# Minibinder edits against UPF0146 protein MBBAR_28c00550

The target was the UPF0146 protein MBBAR_28c00550 from Methanobrevibacter, or possibly one domain of it. The site spanned helices, strands and loops, mixing hydrophobic side chains with charged and polar groups.

Target sequence: MWNDFGEYIVSYCNNISDKFEDSNCKIIEIAIGKFFGVSKYLLNCSNCSNINFIATDISPSNKNILFDDVRNPNMDIYHGADLIYSIRPPQEIQPYIENISSEVGADLIIKPLFNEDLNLKLKMRLVNFKKAIFYESKGIQDIKTKY

Starting design, a three-helix minibinder of 69 residues: QEESEEEFLQRFIAYRQEYKRRMAQGESHEEAAEVLKSQFTFEEYRRGRIRFLQRMERREREEARRRRQ

The predicted pose of the binder on its target:
């Protein structure tokens, strides 16, 4: 499941790099905690050497993780981000993660705890990619078309 | 006078490439942003990214249709 989730993100980055014709897709994992299964997958992928990956947490467990409190964020961290994702974020911080992604225009992926309801205002799409299940929203607001 | 849509998107791409180049070379997010943010606010960057991606999606559809020939 985690390799499938990482594979989805790599595919996202390749698609973004193709569209911008540049070599850098900026990906941020918020509230990484101590689970590095996805980040290691991204950093070890031979076809995605151009991923600019940043991890943040309010209590960084090592020197490769940036300190940031999403309730009072340093928005310079998130500027230019293409994708922001968070794995099992506490419901109470989900609105702050959403606000960060909305302000910088990044796409957002939230992978909640099993059967946990989201605490977000954005319209989220449920994605089933192989064995990975998560919610995704484009950073832009979809223009409603009435029919 | 003003900046056409094409000129805006070209300026956005140049900014994005330079910003991301600095980040890839090890500048901190604050260092890279400080040098470049006089060119683009967060909102201007957000708008540029959206409009560029929408344009690219249209181009890809058109190109894919032609390649099926």
């Amino acid at each position: 499941m985690w390799n499938d989730f990482g594979e989805y993100i790599v595919s996202y980055c390749n698609n973004i790099s193709d569209k911008f014709e540049d070599s850098n897709c900026k990906i941020i994992e918020i509230a990484i905690g101590k689970f590095f299964g996805v980040s290691k997958y991204l950093l070890n992928c031979s076809n995605c050497s151009n991923i600019n990956f940043i991890a943040t947490d309010i209590s960084p467990s090592n020197k490769n993780i940036l300190f940031d409190d999403v309730r009072n964020p340093n928005m310079d961290i998130y500027h230019g981000a293409d994708l922001i994702y968070s794995i099992r974020p506490p419901q109470e911080i989900q609105p702050y993660i959403e606000n960060i992604s909305s302000e910088v225009g990044a796409d957002l992926i939230i992978k909640p705890l099993f059967n946990e309801d989201l605490n977000l205002k954005l319209k989220m799409r449920l994605v089933n990619f192989k064995k990975a299940i998560f919610y995704e929203s484009k950073g832009i607001q979809d223009i409603k078309t009435k029919y | 006078q003003e900046e056409s849509e094409e000129e805006f998107l070209q300026r956005f791409i140049a900014y994005r490439q330079e910003y991301k180049r600095r980040m890839a070379q090890g500048e901190s997010h604050e260092e890279a942003a400080e040098v470049l943010k006089s060119q683009f606010t967060f909102e201007e960057y957000r708008r540029g990214r959206i409009r560029f991606l929408q344009r690219m999606e249209r181009r890809e559809r058109e190109e894919a249709r032609r390649r099926r020939q």

All structures were computer models, and effects on binding were predicted from them rather than measured. Each mutant was made from, and compared with, the working design, meaning the best design up to that point. Target residues are labelled as such; all others belong to the binder.

1. The first mutant combined E30N, A33Y, F42Y and R46D. E30 had grazed target N74 and D76, A33 had touched target D76, F42 target M75 and H79, and R46 target S102 through G105. The set was predicted to diminish binding and was dropped. Y42 hydrogen-bonded to target D76, but Y33 lost that neighbour and D46 touched only target V104. The losses may have outweighed the gain, though no edit was isolated.

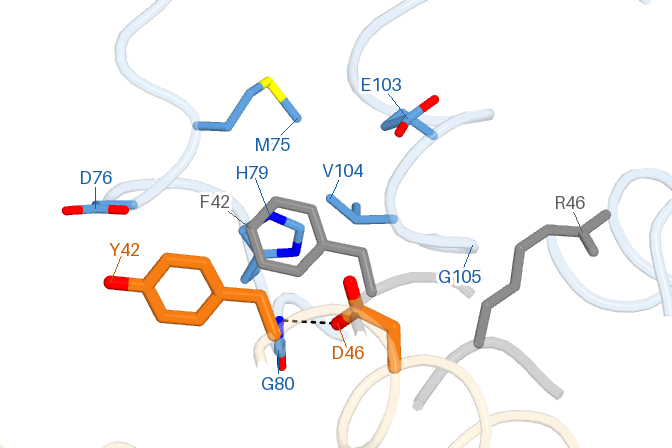
R46D and F42Y near target M75, D76, H79 and V104, with old side chains gray, new ones orange and target residues blue. Only one of the repeated predictions is pictured each time, with dashes for its possible hydrogen bonds; the discussion ignores those that don't recur across predictions.

2. R49W replaced a helix 3 arginine that formed salt bridges with target D82 and D107 and hydrogen bonds with target Y12 and the backbone of target D82 and G105. Predicted binding diminished sharply. The mutant could not be placed reliably on the target, probably because tryptophan cannot reproduce arginine's charge and spread of hydrogen bonds.

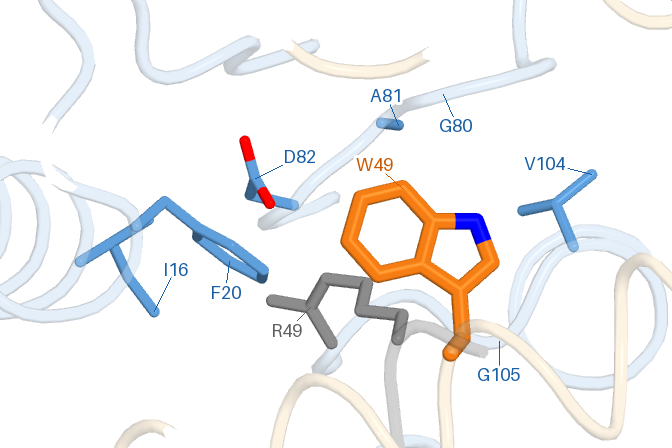
R49W laid onto the earlier design's pose, near target F20, D82 and G105.

3. M23L changed a helix 1 methionine that only brushed target N52. It was predicted to boost binding and entered the working design. L23 rested against target N52, although K20 lost a hydrogen bond to the backbone of target N24. The branched, less flexible leucine may have fitted this surface better.

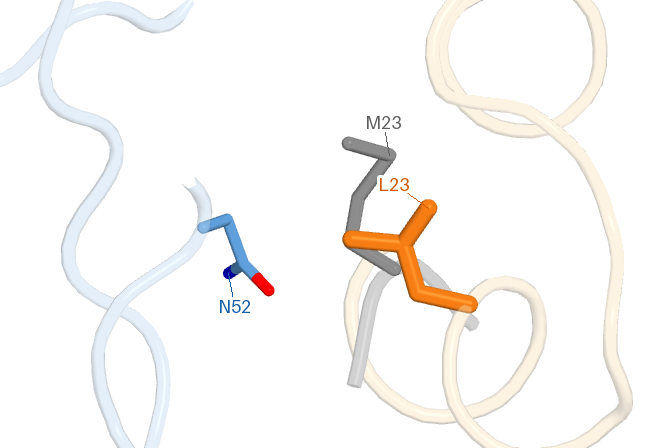
M23L beside target N52, with the old binder laid onto the new pose.

4. I13V shortened a helix 1 side chain lying against target F20. Predicted binding was essentially unchanged, and I13 stayed. Valine made no lasting contact, suggesting that this contact with the ring was dispensable.

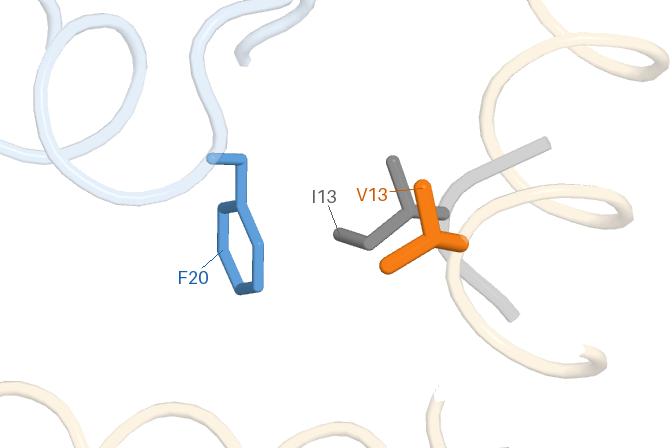
I13V beside target F20.

5. R16H, Y19T, F40Y and F42Y came together. R16 had contacted target F20 and N24 and paired with target D22 and D82. Y19 had touched target K26, the F40 backbone target H79, and F42 target M75 and H79. The combination was predicted to diminish binding greatly. H16 kept only target F20, T19 lost contact and Y40 merely grazed target H79, while Y42 added a hydrogen bond to target D76. The missing salt bridges were one plausible cause among several.

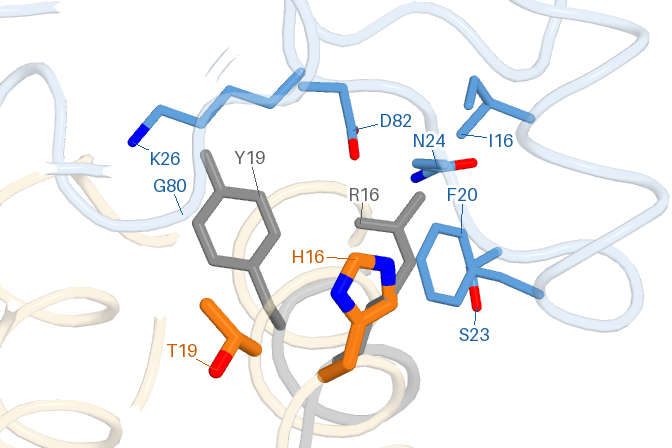
R16H and Y19T near target F20, N24, K26 and D82.

6. E43Q and L53D altered helix 3, where E43 had hydrogen-bonded to target Y147 and L53 had lain against target K19 and F20. Modelled binding was much diminished. Q43 lost contact, D53 sat by target I140 and close to target D107, and R49 lost some contacts with target D82. Repulsion between the aspartates and the loss of hydrophobic packing probably contributed.

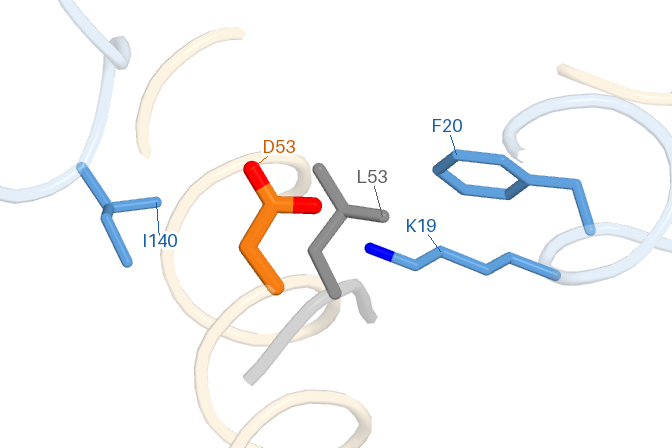
L53D near target K19, F20 and I140.

7. I13L and F42E changed residues that touched target F20 and target M75 and H79, respectively. Predicted binding held about level, and neither edit was kept. L13 still met target F20, while E42 hydrogen-bonded to target H79 and touched target V104. A polar contact may have offset the lost aromatic packing.

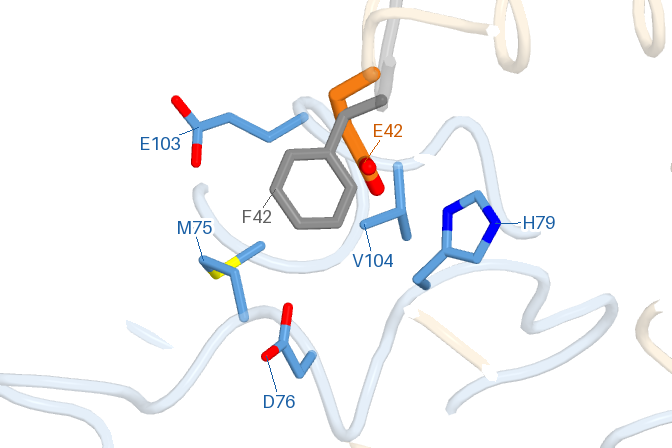
F42E near target M75, H79 and V104.

8. I13M and L53Y replaced two neighbours of target F20, with L53 also touching target K19. The pair was predicted to diminish binding substantially. M13 had no stable partner, and Y53 met target I16 and K19, so both had left target F20. Since mutant 4 tolerated the loss at position 13, the bulkier tyrosine was the likelier cause.

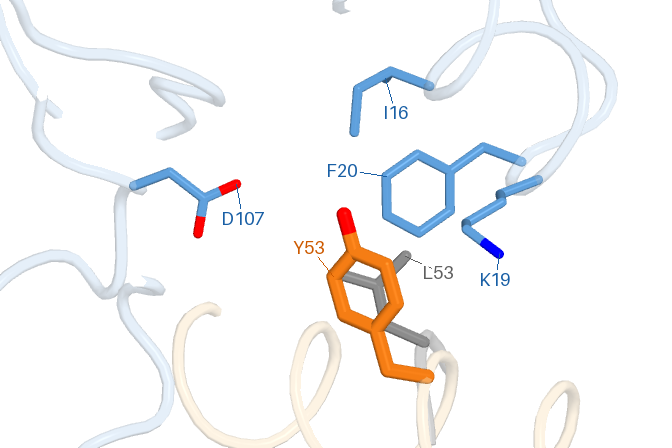
L53Y near target I16, K19, F20 and D107.

9. G48A added a methyl group at a helix 3 position with no persistent target contact. The prediction showed little change in binding, so G48 remained. Alanine also made no contact, and I13 slipped off target F20. Any helix stabilization from alanine brought no evident benefit.

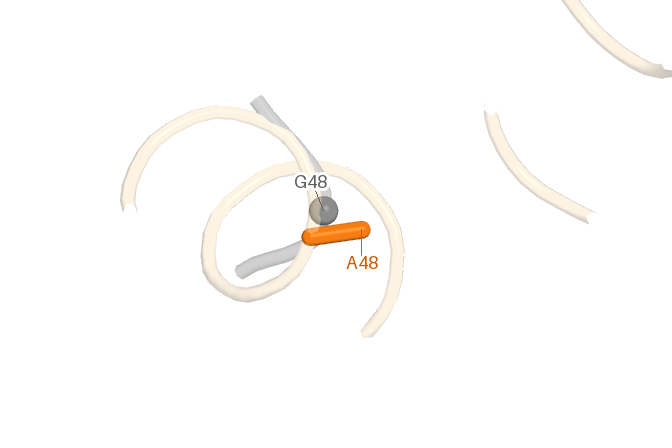
G48A, with no target residue close enough to draw.

10. F12A removed a helix 1 ring that rested on target F20. This single edit was predicted to diminish binding severely. A12 made no contact and the binder shifted, losing contacts with target K26, N52 and I54 while gaining others. The aromatic pairing probably helped to set the binder's position.

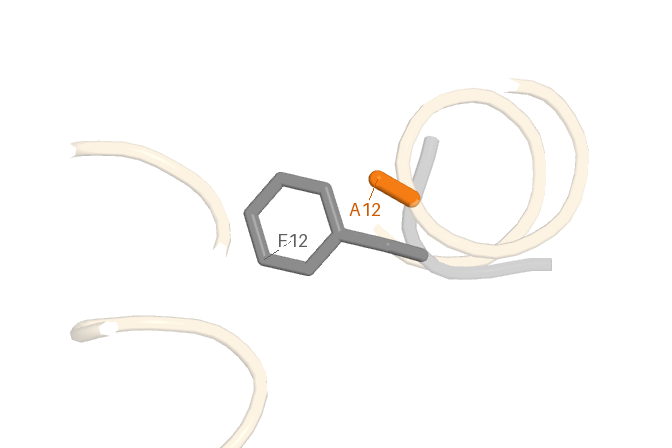
F12A, with the old binder laid onto the new pose and no target residue close enough to draw.

11. Q17R and F42L were paired. Q17 in helix 1 had skimmed target E21 and D22, and F42 in helix 3 had covered target M75 and H79. A boost in binding was predicted, and both were carried forward. R17 formed a salt bridge with target E21 and a hydrogen bond to the backbone of target F20, while L42 preserved the old packing. The new polar contacts offered a likely explanation, but neither edit was tested alone.

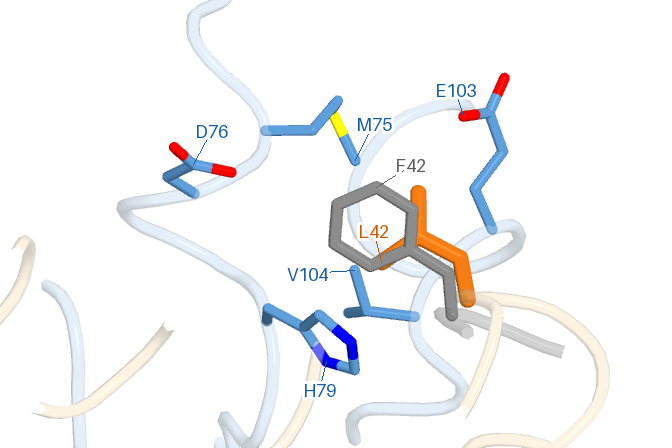
F42L near target M75, D76 and H79.

12. S28P changed a loop residue without a target partner, and H29Y the adjacent helix 2 residue, which touched target I54. Together they were predicted to boost binding and joined the working design. Y29 lay against target L66, D76 and I77, while P28 stayed off the target. Broader packing, a stiffer loop or both may have helped.

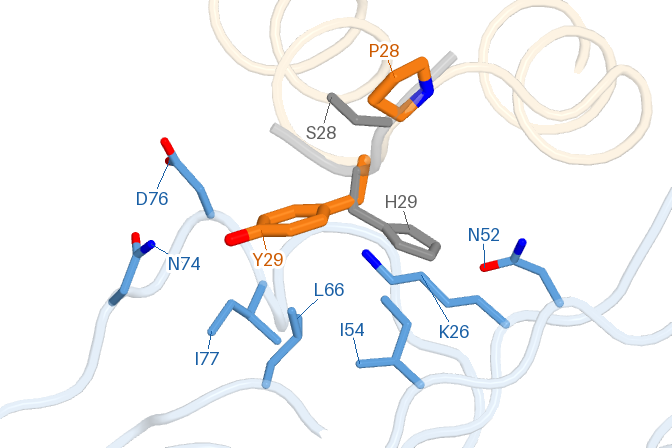
H29Y and S28P, with target I54, L66, D76 and I77.

13. A14R in helix 1 and R47D in helix 3 changed residues with no regular target contact. Computed binding diminished markedly. Neither new residue engaged the target, yet the binder shifted and Y19 lost its hydrogen bonds to target K26 and H79. Contacts at the edited positions did not explain this result.

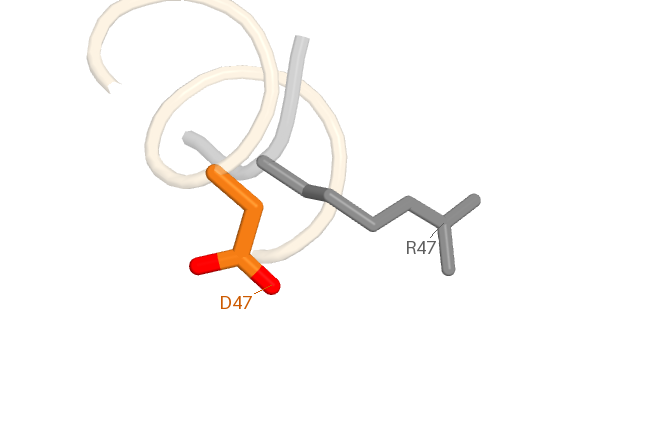
R47D, with the old binder laid onto the new pose and no target residue close enough to draw.

14. This mutant carried K37E, F52L, E57F and E60Q. K37 had formed a salt bridge with target D76, as had E60 with target K19; F52 had touched target F20, and E57 had grazed target I140. Binding was predicted to diminish greatly. The binder sat differently, with the new residues meeting target Y147, I16, K138 and N15, respectively. Losing charge pairs and aromatic packing together may have undone the earlier arrangement.

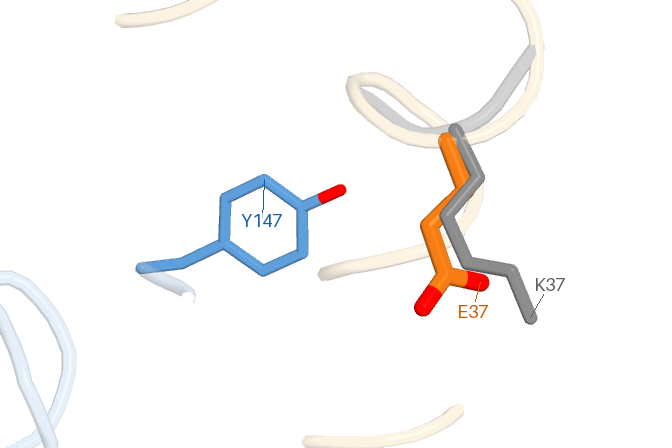
K37E near target Y147, with the old binder laid onto the new pose.

15. I13V was tried in the updated working design, where I13 still touched target F20. Predicted binding hardly moved, and the edit was not retained. V13 lost that contact and R46 lost a hydrogen bond to the backbone of target S102, suggesting that neither mattered much.

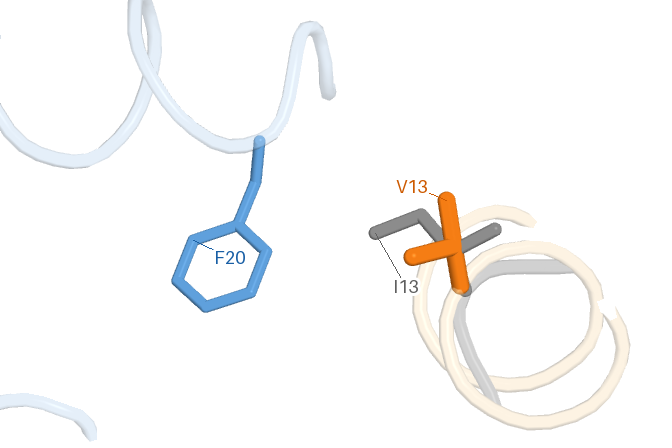
I13V next to target F20.

16. Y19L was combined with V35A. Y19 in helix 1 had touched target G80 and hydrogen-bonded to target K26 and the backbone of target H79; V35 in helix 2 had no target partner. The pair strongly diminished predicted binding. L19 only brushed target H79 and G80, A35 made no contact, and R17 and L23 lost contacts too. Leucine's lack of a hydroxyl may have mattered, although V35A could have disturbed the binder's own packing.

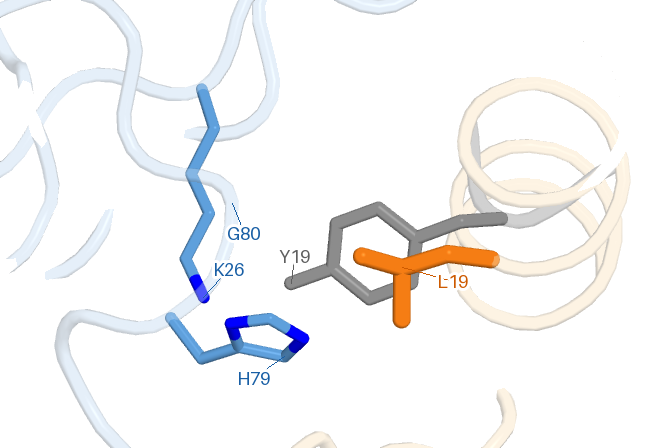
Y19L near target K26, H79 and G80.

17. S4T, Y29D, I50R and E57D were introduced together. Loop residue S4 had no target partner, Y29 had touched target L66, D76 and I77, and in helix 3, I50 had met target I140, which E57 only grazed. The set was predicted to boost binding and was adopted. D29 formed a salt bridge with target K26, hydrogen-bonded to target N52 and touched target I54. D57 paired with target K19, R50 kept target I140, T4 stayed free, and Y19 switched its hydrogen bonding to target N52. Pairing acids with the target's lysines plausibly contributed.

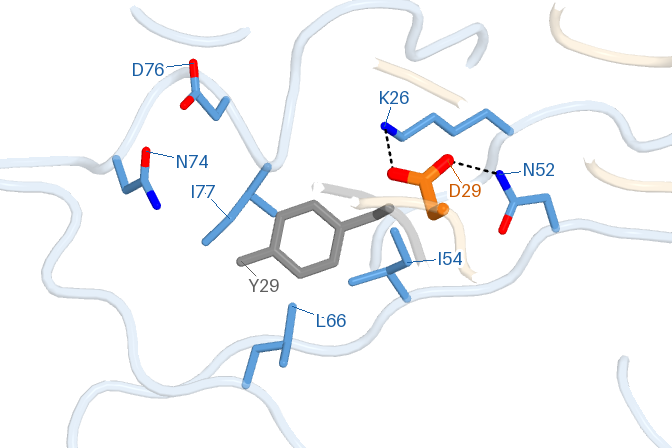
Y29D near target K26, N52, I54, L66, D76 and I77.

18. R16F, K37Q, T41Q and L42M formed another mutant. R16 had engaged target F20, D22 and D82, K37 target D76 and H79, and L42 target M75 and H79; loop residue T41 had skimmed target H79. Binding was predicted to diminish steeply, and no reliable bound arrangement emerged. Removing positive charges opposite the target's aspartates was a likely reason, consistent with mutants 5 and 14.

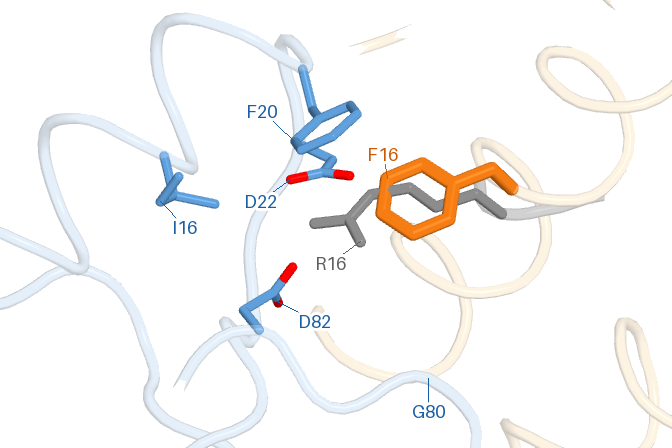
R16F laid onto the earlier design's pose, near target F20, D22 and D82.

19. K37R, F40L, R46E and R50K were combined. K37 had contacted target D76 and H79, the F40 backbone target H79, R46 target E103 through G105, and R50 target I140. No appreciable change in binding was predicted, and the working design stood. Most contacts survived and R49 gained one with target F20, though R37 lacked the salt bridge to target D76 and E46 the hydrogen bond to the backbone of target E103. The preserved packing may explain the tolerance.

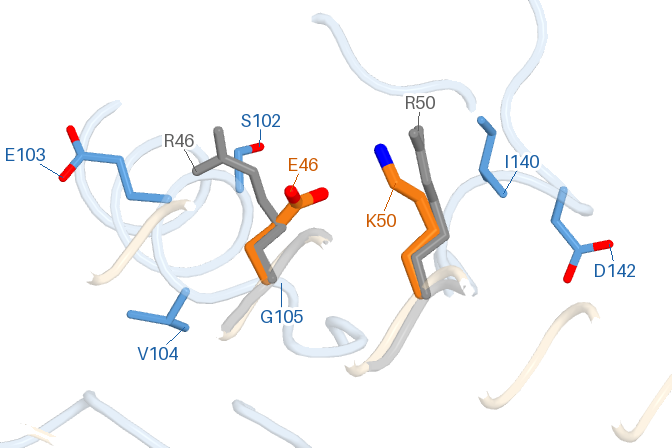
R46E and R50K near target E103, V104, G105 and I140.

The best design overall was mutant 17, which differed from the start by S4T, Q17R, M23L, S28P, H29D, F42L, I50R and E57D. Together these edits were predicted to boost binding greatly, and the interface was modelled with confidence.

Final sequence: QEETEEEFLQRFIAYRREYKRRLAQGEPDEEAAEVLKSQFTLEEYRRGRRRFLQRMDRREREEARRRRQ

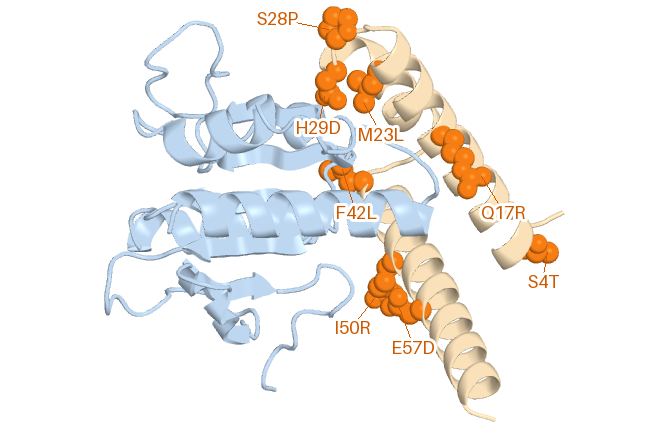
The final complex, with the target pale blue, the binder pale orange and side chains that differ from the start as orange spheres.

Against this target, the predictions favored a hydrophobic cluster around target F20, built from aromatic F12 and F52 and aliphatic L53, beside arginines at positions 16 and 49 that paired with target D22, D82 and D107. Single edits supported F12 and R49 directly, whereas evidence for the others came from combinations. Around this core, the predictions favored leucine at 23 against target N52 and, again in combinations, a hydrogen-bonding tyrosine at 19 and complementary charges: R17 for target E21, D29 for target K26, a basic residue at 37 near target D76, and D57 for target K19.

Positions 13, 29, 42, 46 and 50 accepted more than one side chain, and position 40 bonded through its backbone. The predictions argued against removing the ring at 12, replacing the core arginines, or placing an acid or a bulky ring at 53. They also favored caution away from the interface, where a pair of charge changes was enough to shift the binder.